User: The target is large ribosomal subunit protein bL28 from Cytomitobacter: MRICLVTGHRVQHGHNVSHANNKTKRLFLPNLHSKNVVSEIRKKEIKILISHRGERTMTKYGGFDQFLLNAKNRKLTVDAKEQKRKLQKYLKKQAKKA

The starting antibody Fv, numbered sequentially along each chain: VH: QVQLQQSGADLVRPGASVKLSCTASGFDFTSHLMHWVKQRPEQGLEWIGRIVPGDGDTKYAPKFQDKATLTADTSSNTAYLQLSSLTSEDTAVYYCGRGYIISSWGQGTTLTVSS VL: DIVMTQSQKLMSTSVGDRVSITCKASQILNFNLAWYQQKPGQSPKPLIYLIAMRATGVPDRFTGSGSGTDFTLTINNVQSDDLADYFCLQTNGYPFTFGAGTKLELK

Co-folded model of the target and the binder:
């Protein structure tokens, strides 16, 4: 299942599958694309799946890293939570070096 | 290299409106937040608001919701701060800034409101 | 609104000293605490972001530390060029709010 990392928007199906309707089924794909986002903090490129709405949301937060830090945790996708964990671990490590 | 060039000093009368500008270069204007900050010697730095230039989305500090209007023109890479119903309290230096953490700052525009 | 308190309005120091400037937030922050330096007639210059990350070109003698609500900017081996105003900024949530600033001057 293809899911926008930022919004959680996923592939939509045109209808529920039924045995009477097998040949009329259509798969509707949202406008998702792969994007290499740069974590400015971690200095890493990270390939994510994202929609145009997801890009605007990320921009409103001020970029990928700030989206991860500022979005409410319960609203983050599983993949976004994993990236947030990596970012926070990195930031804690940098603070120890200071 | 990121540059934010602000409009020159302005002297205006009470009750008027003014529109300050901030022209950006060296980055993708549509993909970064643009902020405005007011500075007075006795009140320090005050965040006015920010705009997302690509879609015009704005956030304002409550103090400035009825005073300030933020706009952006993506064809000229220019952010604008309009201040209305000017009073002596609006006399200040105004800065534009780029990025969520305000990583780049313009040189500032001095606004003087005087009878 | 998150209130940022810099209780030290003015600090006097000598060249070579170690100085600590404090900033306290009215609620816990999510790493989004930055420090700026401002000299007379100039725009603020970023020093530290995300509590402890030095901005490009900032010397190692500037360090940021802290967590939760209590944050510190430390200047080791103070130079005359470091005499300036220092502000913290929280970007944890809107509206963004600055501390009132700490002026560092030479004894």

Reply: All structures and mutation effects here are computed predictions, not measurements.

User: What happens with VH Asp57 to Tyr and VL Asn32 to Tyr?

Reply: VH Asp57 rests against target Lys60, and VL Asn32 hydrogen-bonds to target Gln66 and Asn70. The predicted effect is negative, so the start remains the working design. Of those contacts, the tyrosines keep only the Asn70 bond, perhaps because their rings fit poorly.

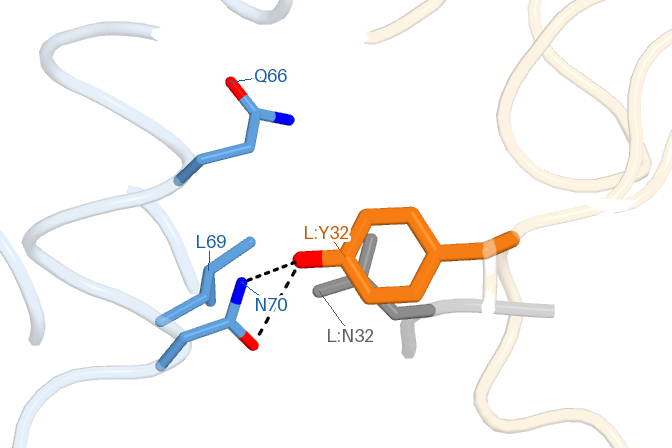
VL Asn32 to Tyr, old side chain gray and new orange, with target Gln66, Leu69 and Asn70 in blue. The close-ups each come from a single predicted structure, whose polar contacts are dashed; the discussion ignores those that don't recur across predictions.

User: And VH Ser31 to Lys, VH Tyr100 to Gln and VL Asn92 to Arg?

Reply: VH Tyr100 contacts target Tyr61, Gly62, Gln66 and Asn70; VH Ser31 grazes target Thr59, and VL Asn92 target Asn70. A predicted gain makes this the working design. The glutamine keeps only Gln66, the arginine still grazes Asn70, and the lysine nears like-charged target Lys35, so contacts don't explain it.

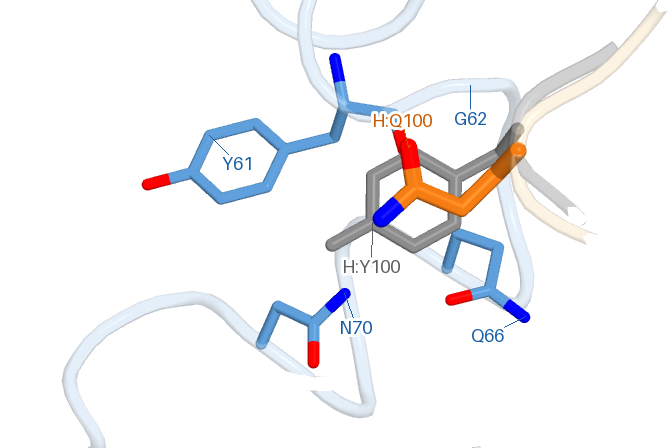
VH Tyr100 to Gln, with target Tyr61, Gly62, Gln66 and Asn70.

User: What about VL Ala52 to His and VL Met53 to Asn?

Reply: The alanine touches target Ala95, the methionine target Tyr90 and Gln94. The modelled interaction gets much weaker. No reliable pose emerges; possibly this helix needs nonpolar partners.

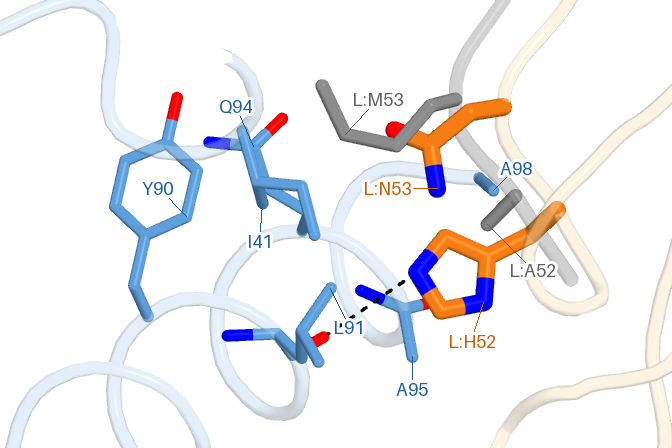
VL Ala52 to His and Met53 to Asn, with target Tyr90, Gln94 and Ala95.

User: VH Gly99 to Lys with VL Leu33 to Ile?

Reply: Neither original residue consistently touches the target. The predicted effect is positive, and both mutations carry forward. The lysine forms a salt bridge with target Glu40, a plausible cause, though the isoleucine could help indirectly.

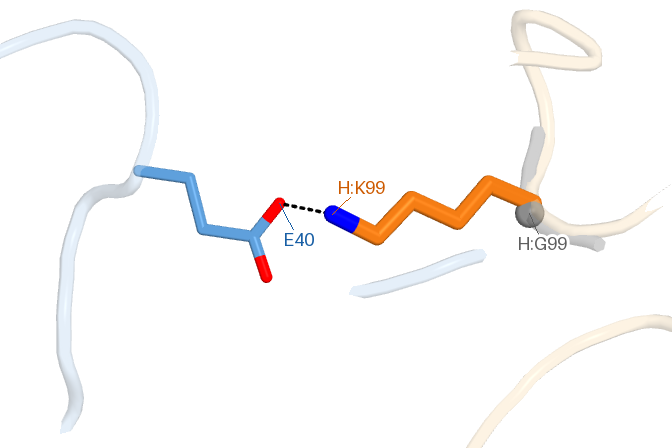
VH Gly99 to Lys, with target Glu40.

User: How about VL Phe31 to Tyr and VL Asn32 to Thr?

Reply: The phenylalanine lies against target Gln88, Leu91 and Lys92, while the asparagine bonds to target Gln66 and Asn70. This mutant is a predicted loss. The tyrosine drops Lys92 and the threonine trades both bonds for contact with target Leu69; new hydrogen bonds elsewhere apparently cannot compensate.

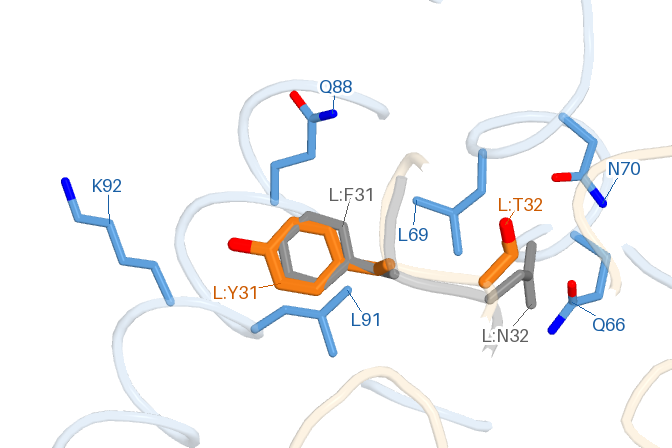
VL Phe31 to Tyr and Asn32 to Thr, with target Gln66, Leu69, Asn70 and Lys92.

User: VH Val52 to Leu and VH Lys99 to Gly?

Reply: The valine meets target Lys60, and the lysine pairs with target Glu40. The predicted loss is large. The leucine moves to target Thr59, the salt bridge vanishes, and VH Asp57 stops packing against Lys60, so either mutation could be responsible.

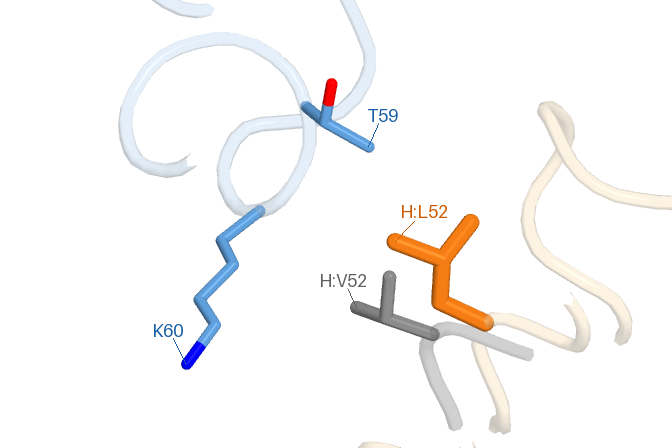
VH Val52 to Leu, with target Thr59 and Lys60.

User: What do VH Ile101 to Asp and VL Asn30 to Gly do?

Reply: The isoleucine brushes target Gln66, and the asparagine bonds to target Leu69's backbone. The prediction is essentially unchanged, and the working design stays. Neither replacement holds a contact, but VL Leu50 reaches Leu69, perhaps offsetting the missing bond.

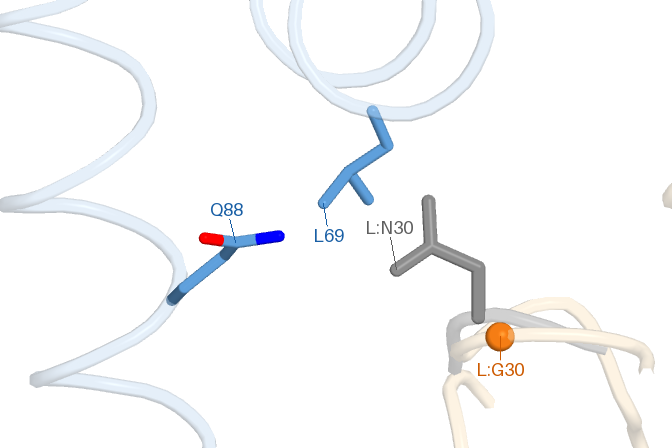
VL Asn30 to Gly, with target Leu69 and Gln88.

User: VH Leu33 to Phe, VH Ile101 to Leu and VL Asn30 to Thr?

Reply: VH Leu33 sits against target Lys60 and Gly62; the others touch target Gln66 and Leu69 as before. The predicted effect is strongly negative. The binder has no dependable placement, so crowding by the phenylalanine is only a guess.

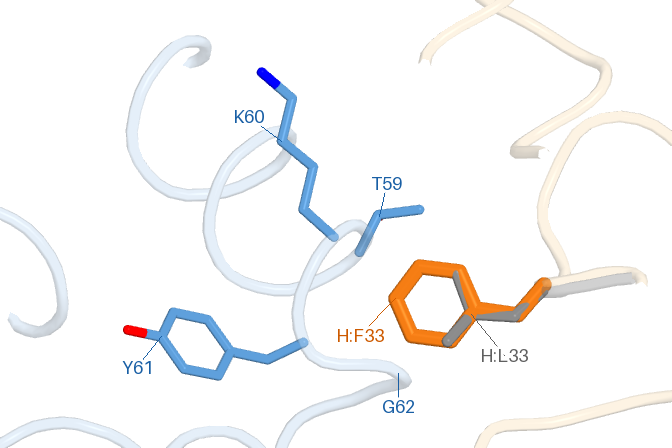
VH Leu33 to Phe, overlaid on the earlier design's pose, with target Lys60 and Gly62.

User: And VL Phe31 to Ile with VL Tyr94 to Trp?

Reply: The phenylalanine spans target Gln88, Leu91 and Lys92; the tyrosine skims target Lys60. A large predicted loss follows. The tryptophan still skims Lys60, while the isoleucine touches only target Leu69 and Leu91, and VL Leu50 and Ala52 each lose a contact. The phenylalanine may support this whole patch.

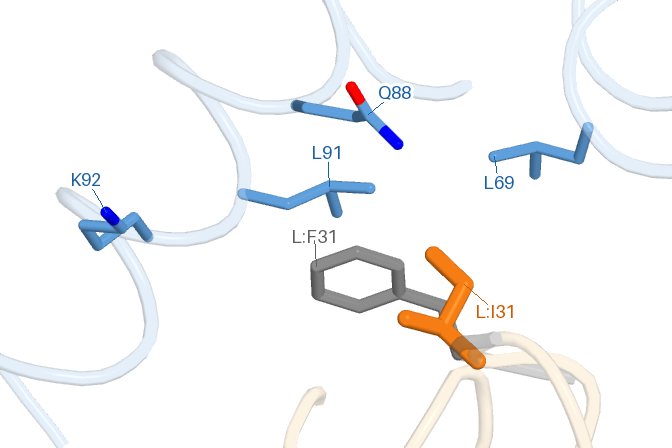
VL Phe31 to Ile, with target Leu69, Gln88, Leu91 and Lys92.

User: VH Lys99 to Leu and VL Asn32 to Gln?

Reply: The lysine bridges to target Glu40, and the asparagine bonds to target Gln66 and Asn70. The modelled interaction gets weaker. The glutamine adds target Leu69 but loses the Gln66 bond, and uncharged leucine cannot form the bridge; both losses may matter.

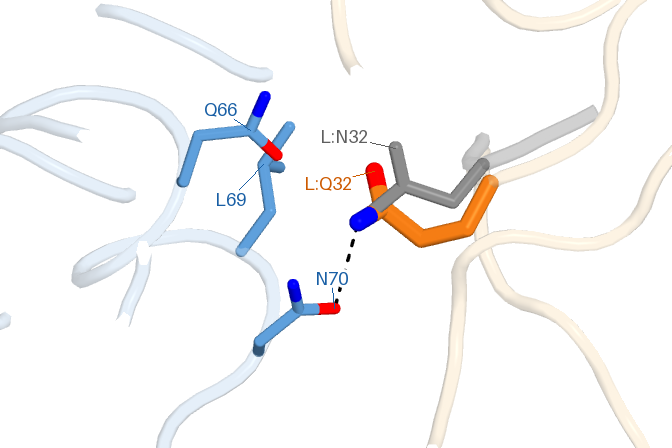
VL Asn32 to Gln, with target Gln66, Leu69 and Asn70.

User: What about VH Leu33 to Val and VL Tyr94 to Met?

Reply: The leucine covers target Lys60 and Gly62, and the tyrosine just reaches Lys60. Here the predicted effect is negative. The valine, probably too short, only brushes that surface, and the methionine makes no lasting contact.

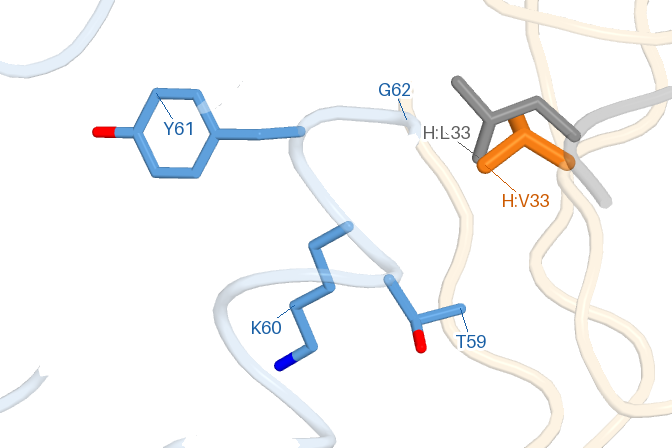
VH Leu33 to Val, with target Thr59, Lys60 and Gly62.

User: VH Asp57 to Val with VL Asn32 to Gln?

Reply: The aspartate now forms a salt bridge with target Lys60; the asparagine bonds to target Gln66 and Asn70. The result is a predicted loss. The glutamine keeps both bonds here while the valine loses Lys60, which points toward the missing charge pair.

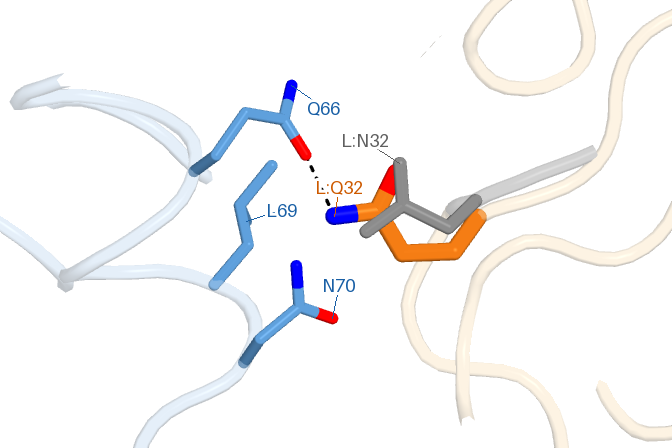
VL Asn32 to Gln, with target Gln66, Leu69 and Asn70.

User: How do VH Gln100 to Arg and VH Ile101 to Asp fare?

Reply: Both original residues touch target Gln66, the isoleucine only lightly. The modelled interaction gets stronger, and this mutant becomes the working design. The arginine bonds to target Tyr61's backbone and lies along target Gln66 and Asn70. Its reach is the likelier cause, since the aspartate holds no contact, though neither mutation is isolated.

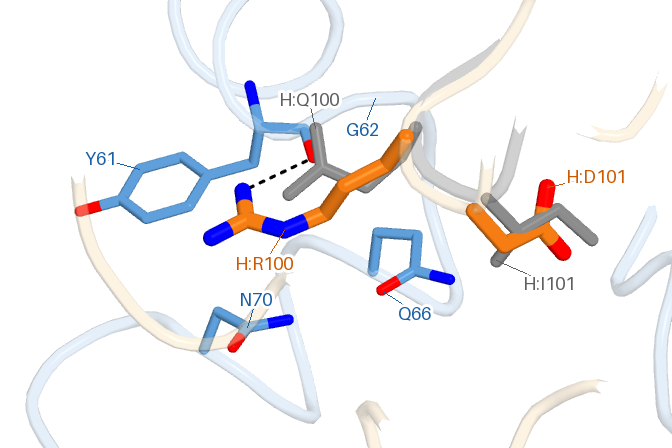
VH Gln100 to Arg and Ile101 to Asp, with target Tyr61, Gln66 and Asn70.

User: VH Val52 to Ala, VH Arg100 to Glu and VL Leu50 to Arg?

Reply: The valine touches target Lys60, the arginine target Tyr61, Gln66 and Asn70, and the leucine target Ile41, Leu69 and Leu91. The predicted effect is sharply negative. No trustworthy pose remains; placing a charge in the leucine's hydrophobic patch is one possible reason.

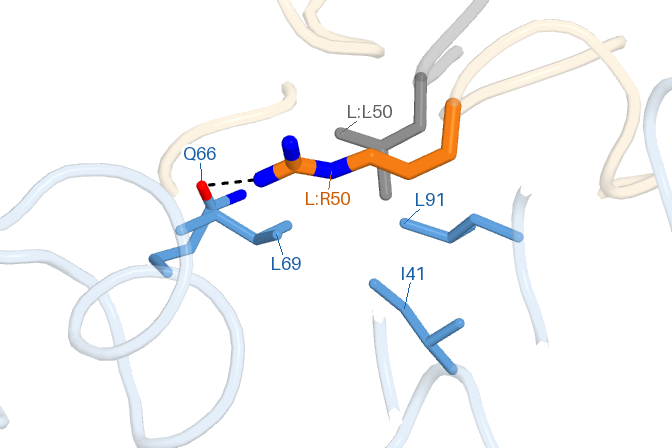
VL Leu50 to Arg, with target Ile41, Leu69 and Leu91.

User: And VH Arg100 to Ser, VL Thr91 to Ser and VL Arg92 to Tyr?

Reply: All three meet target Asn70: VH Arg100 by packing, VL Thr91 faintly, and VL Arg92 now through hydrogen bonds. The modelled interaction weakens. VH Ser100 retains target Tyr61 and Gln66, but only the tyrosine still grazes Asn70, suggesting that hold matters.

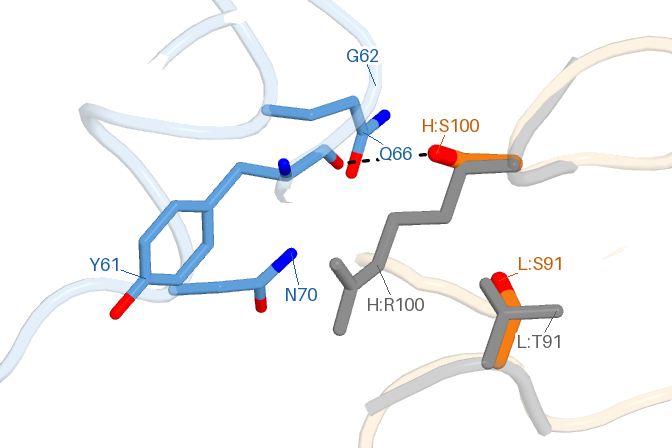
VH Arg100 to Ser and VL Thr91 to Ser, with target Tyr61, Gln66 and Asn70.

User: VH Lys31 to Ser, VH Arg100 to Gln and VL Arg92 to Asn?

Reply: The lysine sits near target Lys35, and the arginines bond to target Tyr61 and Asn70 respectively. This brings a large predicted loss. The glutamine touches only target Gln66 and the asparagine hardly reaches Asn70; the lost bonds probably outweigh any relief from charge repulsion.

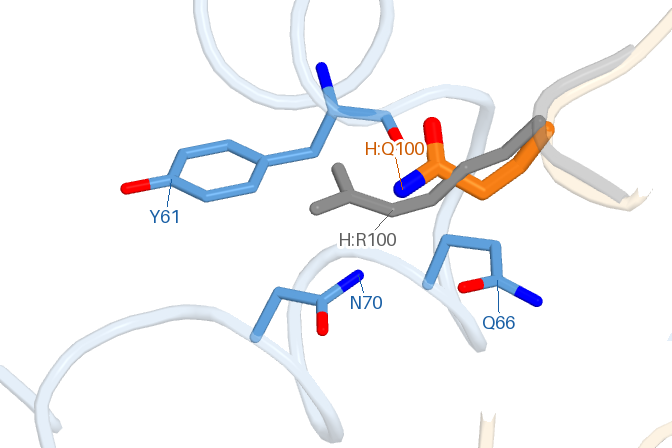
VH Arg100 to Gln, with target Tyr61, Gln66 and Asn70.

User: What about VH Leu33 to Tyr and VH Arg100 to Thr?

Reply: The leucine contacts target Lys60 and Gly62, the arginine target Tyr61, Gln66 and Asn70. The modelled interaction becomes far weaker. The binder shifts, both replacements make only glancing contact, and VH Asp57 loses its salt bridge. Ring bulk, lost reach or both may be responsible.

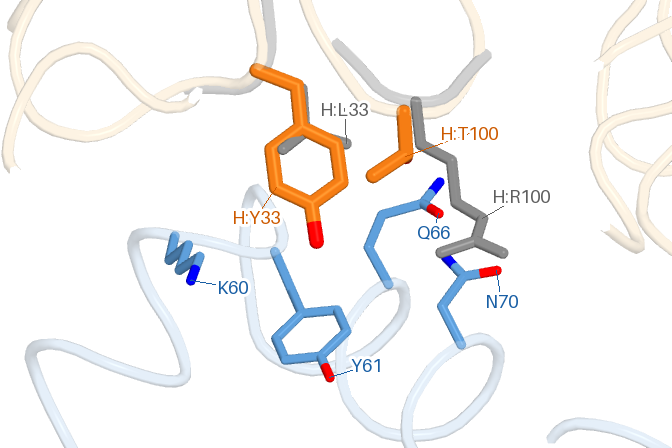
VH Arg100 to Thr and Leu33 to Tyr, the old binder overlaid on the new pose, with target Lys60, Tyr61 and Asn70.

User: VH Arg100 to Lys, VL Asn30 to Asp and VL Asn32 to Gln?

Reply: The arginine bonds to target Tyr61, VL Asn30 to target Leu69 and Asn70, and VL Asn32 to target Gln66 and Asn70. The predicted effect is negative. The lysine bonds to Gln66 and Asn70 instead, the aspartate disengages, and the glutamine keeps only Gln66. The original network seems to fit better.

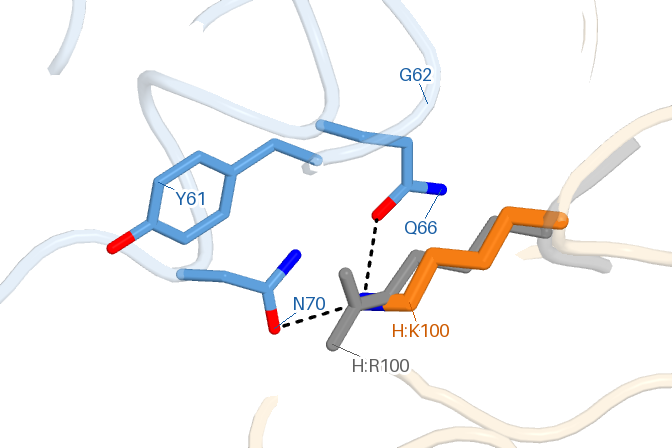
VH Arg100 to Lys, with target Tyr61, Gln66 and Asn70.

User: Which design comes out best, and what does this target want?

Reply: The best carries VH Ser31 to Lys, Gly99 to Lys, Tyr100 to Arg and Ile101 to Asp, plus VL Leu33 to Ile and Asn92 to Arg. It shows a large predicted gain over the start, with a confidently modelled interface.

Its sequence: VH: QVQLQQSGADLVRPGASVKLSCTASGFDFTKHLMHWVKQRPEQGLEWIGRIVPGDGDTKYAPKFQDKATLTADTSSNTAYLQLSSLTSEDTAVYYCGRKRDISSWGQGTTLTVSS VL: DIVMTQSQKLMSTSVGDRVSITCKASQILNFNIAWYQQKPGQSPKPLIYLIAMRATGVPDRFTGSGSGTDFTLTINNVQSDDLADYFCLQTRGYPFTFGAGTKLELK

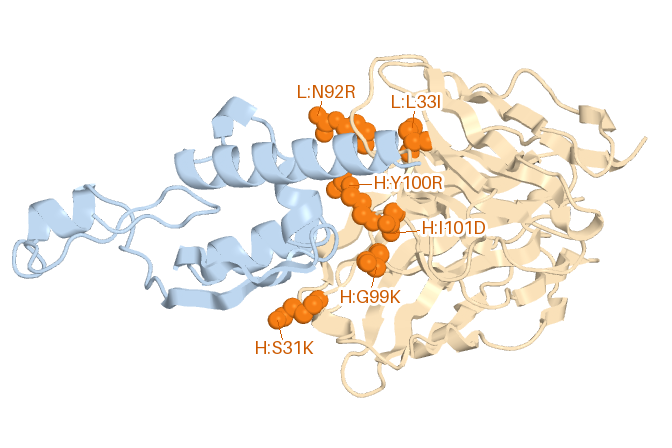
The whole final complex, target pale blue and binder pale orange, with side chains that differ from the start as orange spheres.

The predictions favor a hydrogen-bond network around target Tyr61, Gln66 and Asn70, supplied by arginines at VH 100 and VL 92 and a short amide at VL Asn32. They also favor two charge pairs, VH Lys99 with target Glu40 and VH Asp57 with target Lys60. Nonpolar packing comes from VH Leu33 and Val52 around target Lys60, and from VL Phe31, Leu50, Ala52 and Met53 along the target helix containing Leu91.

Because mutations come in groups, individual preferences remain inferences. The predictions argue against resizing VH Leu33, replacing VL Phe31 or Asn32, shortening VH Arg100, breaking either salt bridge, or putting polar or charged side chains at VL 50, 52 and 53.